# Designing a minibinder against a Staphylococcus pathogenicity island protein

Target, a Staphylococcus pathogenicity island protein: MKMNVKEPVLSQEHLDVWNVLNNSEAKYVTIKKLLTLLHKPASYKRKLNKIIYDLVVVHCFPIGSSNVSDARGYFIIKNQSDKDLAVITLHNFIEGNCRRLEAVKQIEF

Starting binder: MDEYPKYYKSLDLEKNTEILRILLKELQESGLSLAEQRFGILALTGYPAVYRKRKISPEVIEEIERIFKEVIKKFQ

Predicted structure:
């Protein structure tokens, strides 16, 4: 019988990504560098983004992202400054998408 | 609890991957909740403070440390 699964479980794929990130000498790791370190092709990028989403949202692992100069990529959140950077990065992405959404909604036919 | 992240960090990536694979299996078989299993992974990899606001009972911490000892022993 298919059970009512309320909580997804950690998998080896999740731990592989976490481990590569946690063992990186660089604090900020681009998606391209993650793919290289995981020995995965560019076609894996979509799944890699899903794995990172699961780690953060489902499993509460402390991973942030940044797109500023000299700090581009994913990183482990170790302090409040790291958290603030991760939050502002997401906030700016959301605000940009909200502006684009409103522009699209204004299109008349 | 501090000695386990230090051991983990002393390993290269290939060995870190292997020890985490073994740990995940042991945690899944232990009867610990999913949140407790996540805490175990975070604690071994050096981030127990992520679950600071969730009170992990001393009994669960002792069980996780026992599992760490067993995993490290099997890995060596």

All structures and outcomes here come from computed predictions, and no affinity was measured.

## Along the target helix and nearby loops

Round 1 tried L13F/L42R, and the modelled interaction got weaker than with the starting binder, the first baseline. On binder helix 2, F13 extended leucine's contact with target N23 to N19 and V20. On helix 3, L42 had rested against target W18 and F61, whereas R42 left W18 and hydrogen-bonded to the H59 backbone. A charged side chain may suit that aromatic patch poorly, though binder Y8 also lost its bond to target N23.

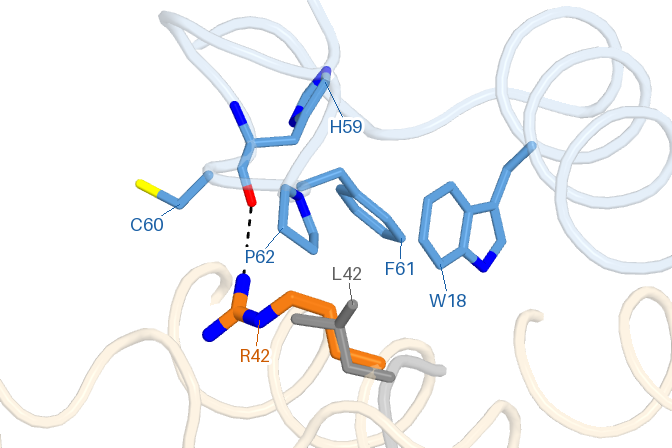
L42R near target W18, H59, C60 and F61, with the old side chain gray, the new one orange and target residues blue. The close-ups each come from a single predicted structure, whose polar contacts are dashed; the text follows the consensus of the predictions, so the two can differ.

Y8H/L24I, in round 2, was far less likely to bind, by the model. Binder Y8 had hydrogen-bonded to target N19, N22 and N23, and binder L24 had nestled against target L10, S11 and L15. Histidine's shorter reach or isoleucine's earlier branch could have disrupted these contacts, but the variant could not be placed reliably.

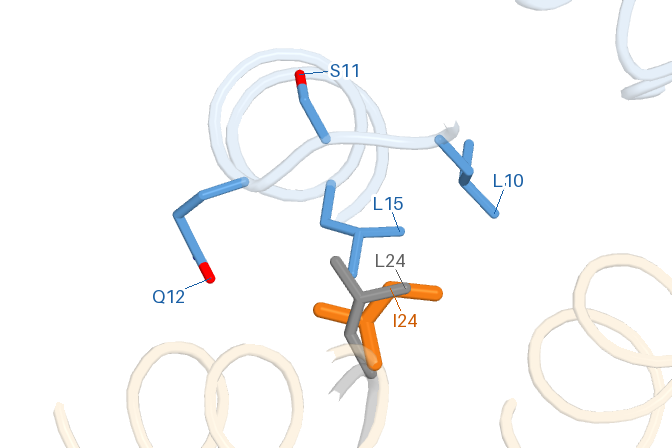
L24I beside target L10, S11, Q12 and L15.

In round 3, L20I/Y47E came out far behind in the prediction. Binder position 20 shifted from target N19 to L15. The binder's loop residue Y47 had lain across target W18, N22, I76 and K78, hydrogen-bonding to N22, while E47 kept only W18 and I76. Glutamate probably could not replace the ring's broad surface, even with a lysine nearby.

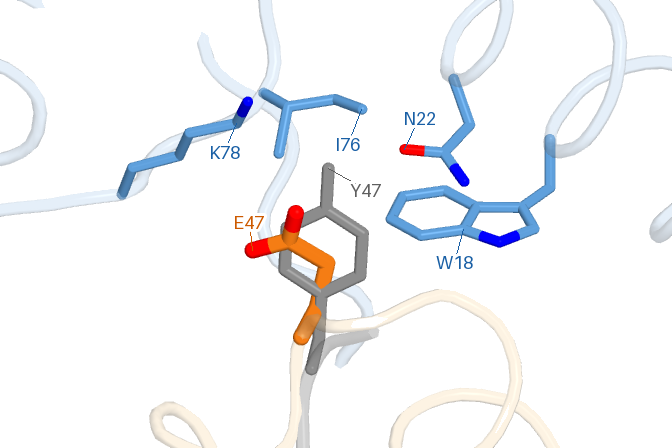
Y47E with target W18, N22, I76 and K78.

The predicted effect of T45L/Y51F in round 4 was strongly negative, and no dependable complex emerged. Binder T45 had hydrogen-bonded to target W18 and, through its backbone, to N22, while Y51 on binder helix 4 only grazed target H59 and C60. Both swaps removed a hydroxyl, but threonine's was more engaged, making it the likelier loss.

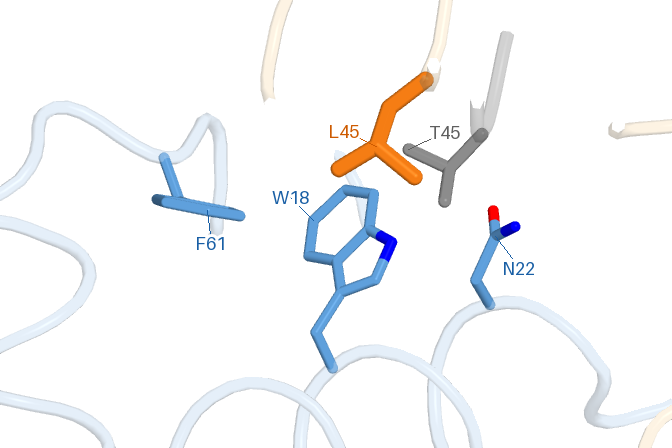
T45L near target W18, N22 and F61.

Round 5 brought L20D/Y47N, which was predicted to impair binding severely. The swaps put a charge where binder L20 had touched target N19 and removed the ring lying against target W18 and I76. Lost hydrophobic surface is a plausible cause, though the binder's position was too uncertain to tell.

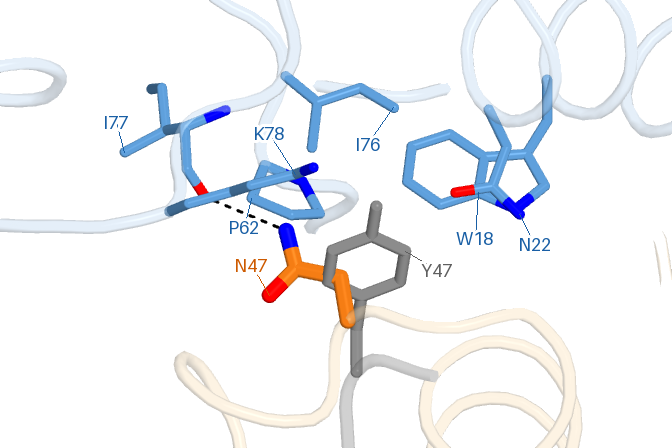
Y47N among target W18, N22, I76 and K78.

## From target H59 across to K78

With L13V/R38N in round 6, the modelled interaction got stronger. Binder V13 still touched target N23. On helix 3, R38 had contacted target L10 and hydrogen-bonded to H59 and the P8 backbone. The shorter N38 gave up P8 and L10, kept the H59 bond and met F61. A compact, neutral amide may fit better here, although the swaps were never separated. Both entered the baseline.

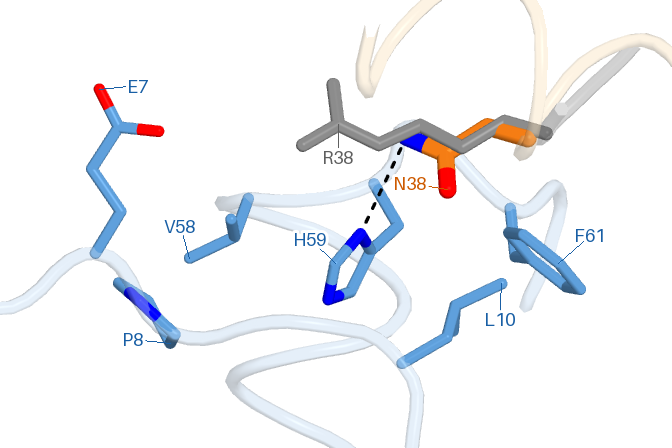
R38N with target P8, L10, H59 and F61.

Round 7 paired L42V/Y47N and fell far behind that baseline in the prediction. Binder V42 kept target F61 and reached P62 but lost W18, while binder N47 retained only a faint contact with target K78. Binder T45 also lost its close fit against W18, so uncovering that tryptophan probably contributed.

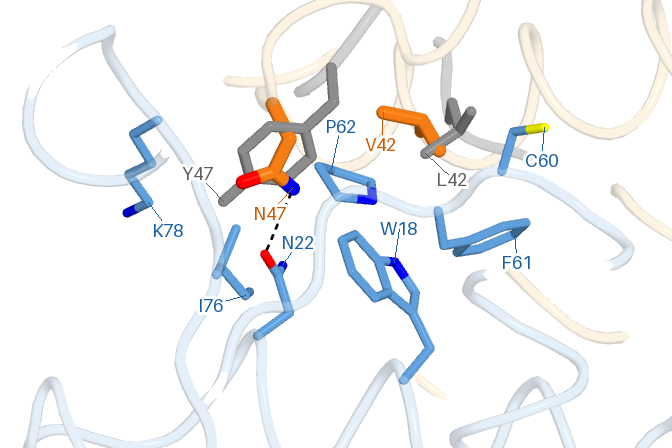
L42V/Y47N around target W18, F61, P62 and K78.

L20F/L24A made the binder much less likely to bind in round 8, by the model. Binder F20 added target L15 and W18 to its N19 contact, but binder A24 lost target L10 and S11, keeping only L15. The hydrogen bonds from binder N16 to target N19 and from binder T45 to target N22 also disappeared. Extra bulk on one helical turn apparently did not make up for trimming the next.

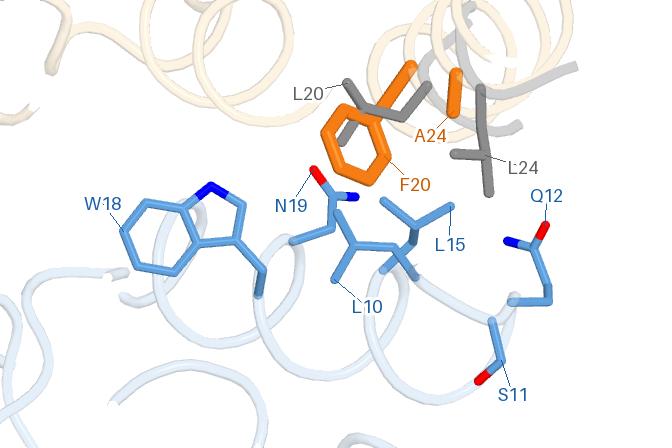
L20F/L24A facing target L10, S11, L15, W18 and N19.

For L34Q/Y47N in round 9, the predicted effect was about neutral, and the baseline stayed. On binder helix 3, L34 had touched target E7 and V9, whereas Q34 met V9, L10 and H59 and hydrogen-bonded to the L10 backbone. This time binder N47 touched target W18 and bonded to N22 and K78, though it lacked tyrosine's I76 contact. Either asparagine was tolerable in this arrangement or a gain at position 34 masked its cost.

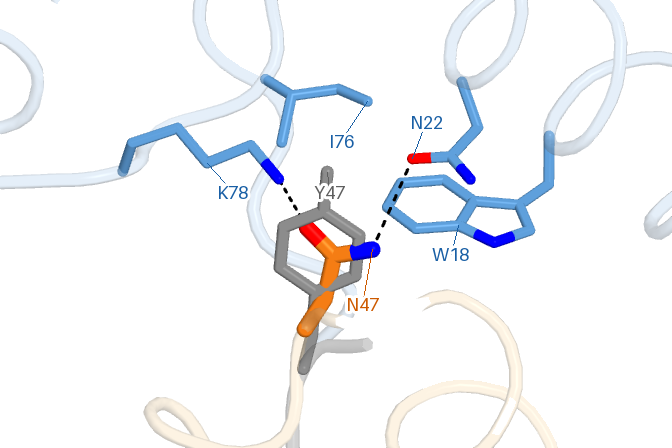
Y47N with target W18, N22, I76 and K78.

## Around target W18 and L15

Round 10 tested N16Q/T45W, and the modelled interaction became much weaker, with no trustworthy placement. Binder N16 had hydrogen-bonded to target N19 and N23, and glutamine's extra carbon could have misaligned the amide. Tryptophan at binder position 45 may also have crowded target W18, where the small threonine had fitted.

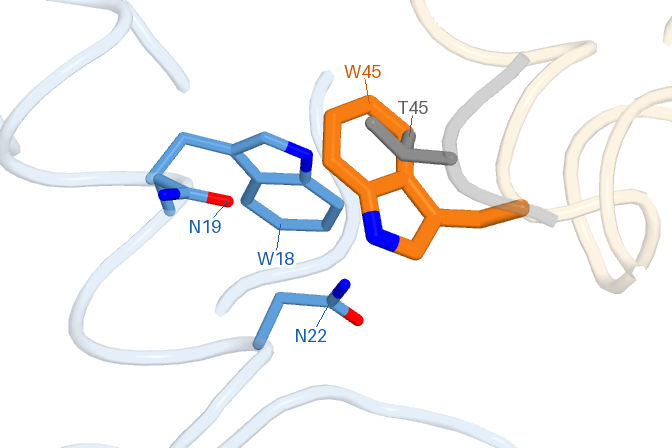
T45W near target W18, N19 and N22.

In round 11, L24V/T45V was predicted to impair binding sharply. Binder V24 kept target L10 and L15 but lost S11. Binder V45, nearly threonine's shape without the hydroxyl, still touched target W18 but no longer hydrogen-bonded to W18 or N22. Binder Y8, N16 and T17 also lost their bonds to target N19, suggesting that nonpolar contact alone could not hold this region in register.

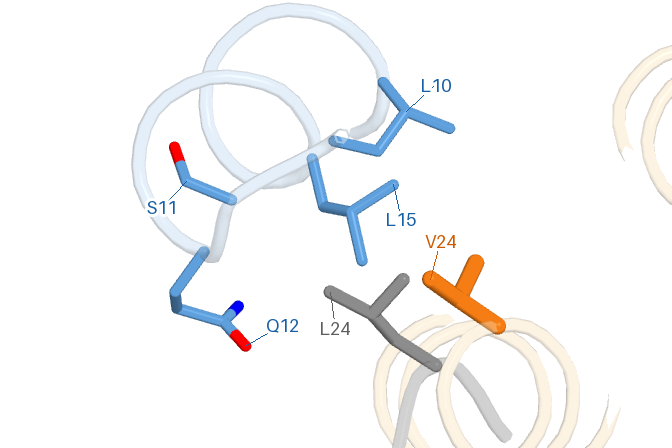
L24V facing target L10, S11, Q12 and L15.

L24I/Y51E came out far behind in the prediction for round 12. Like valine, binder I24 held target L10 and L15 but missed S11. In this baseline, binder Y51 touched target C60 and hydrogen-bonded to the H59 backbone, whereas E51 merely brushed C60. Glutamate lacks both the ring and the hydroxyl donor, so either swap could have contributed.

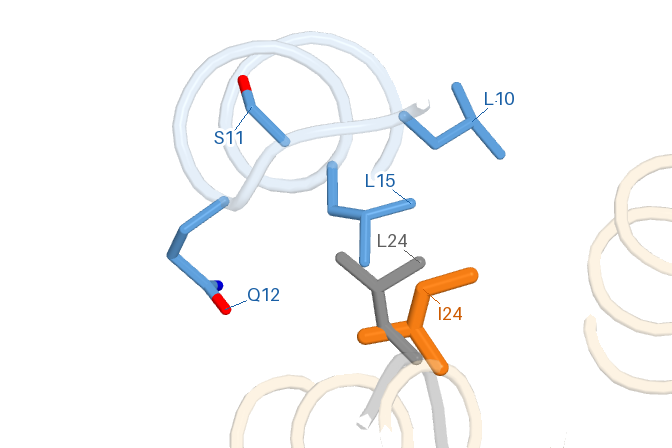
L24I against target L10, S11, Q12 and L15.

## Target Q12, N19 and the L10 loop

Round 13 combined Y8H/R21D, with a strongly negative predicted effect. Binder Y8 had bonded to target N19, and binder R21 had lain against target Q12. Both replacements were shorter, and aspartate reversed the charge. Without a reliable model of the complex, lost reach was only a possible explanation.

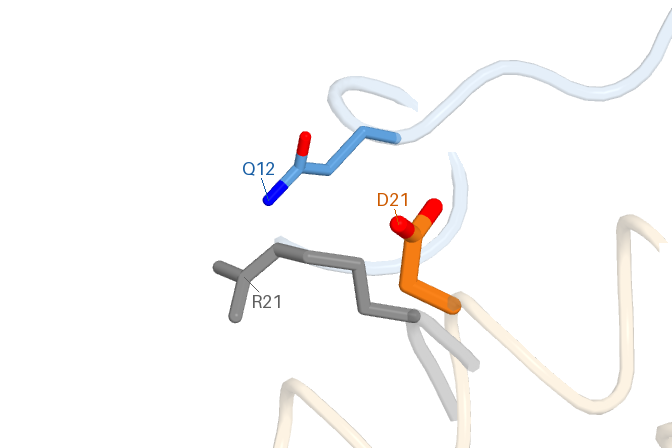
R21D near target Q12.

By the model, round 14's L20H/L24I was far less likely to bind, and its position remained unresolved. Binder L20 had touched target N19, with binder L24 a turn away against target L10, S11 and L15. A polar ring and a side chain branched near the backbone may have fitted this surface less well than the leucines.

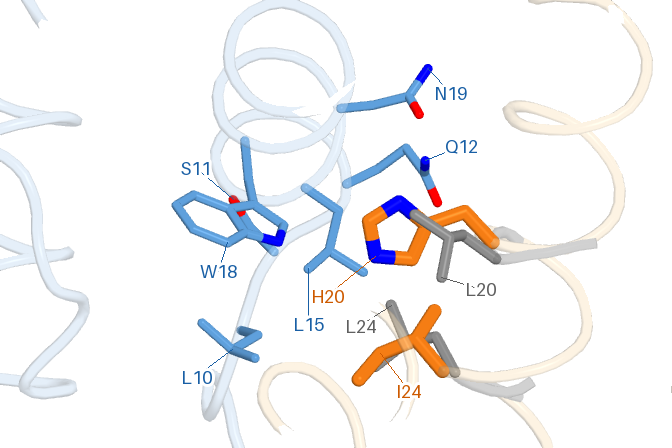
L20H/L24I near target L10, L15, W18 and N19.

N16D/R21I greatly weakened the modelled interaction in round 15. Aspartate lacks the amide donor available to binder N16 for bonding with target N19 and N23, and isoleucine lacks the reach of binder R21 toward target Q12. Either could have mattered, but the variant yielded no credible arrangement to inspect.

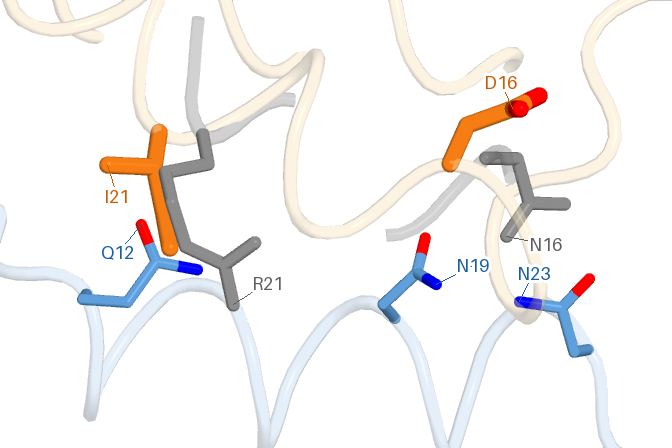
N16D/R21I laid onto the earlier design's pose, with target Q12, N19 and N23.

Round 16 tried T17S/L34Q, which was predicted to improve binding. Binder S17 kept threonine's hydrogen bond to target N19. As in round 9, binder Q34 left target E7, kept V9, added L10 and H59, and bonded to the L10 backbone. Glutamine plausibly supplied a polar partner for that loop, although serine may share the credit. Both swaps were kept.

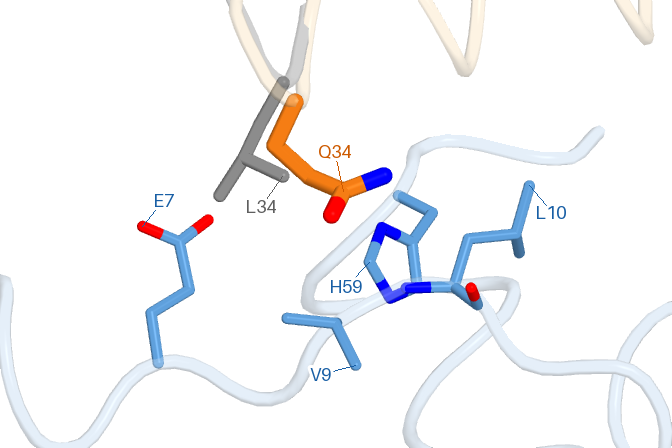
L34Q with target E7, V9, L10 and H59.

## The whole interface

The best design carried L13V/T17S/L34Q/R38N and came out far ahead of the start in the prediction, with a confidently modelled interface.

Final binder: MDEYPKYYKSLDVEKNSEILRILLKELQESGLSQAEQNFGILALTGYPAVYRKRKISPEVIEEIERIFKEVIKKFQ

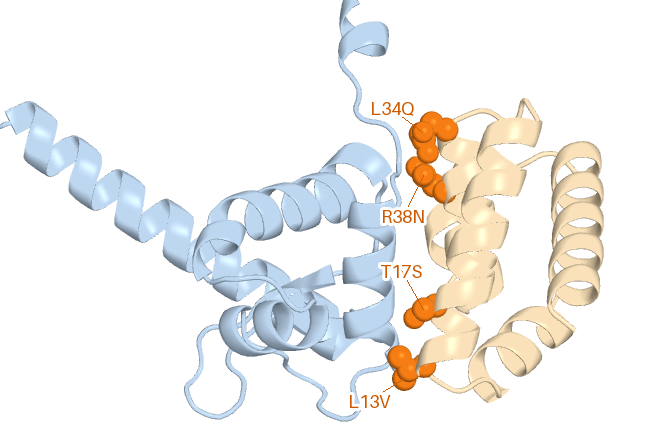
The final complex, with the target pale blue, the binder pale orange and side chains that differ from the start as orange spheres.

The predictions favor a hydrophobic center, with binder L20, L24, I41 and L42 covering target L10, L15 and F61. Beside it, they favor a small hydroxyl side chain at binder position 45 for target W18, and tyrosines at binder positions 47 and 51, the first spanning target W18, P62, I76 and K78 and the second meeting H59 and C60.

Around that center, the favored side chains are mostly neutral and polar. Binder Y8, N16 and S17 bond to target N19 or N23, binder Q28 and Q34 to the target's L10 backbone, and binder N38 to target H59. The binder's small V13 and long R21 rest against target N23 and Q12, respectively.

The predictions argue against shrinking or reshaping binder L24, replacing T45 with a hydrophobic residue, shortening Y8 or R21, and introducing acids at binder positions 16, 20, 21, 47 or 51. Because every swap was tested with a partner, these preferences remain inferences from pairs.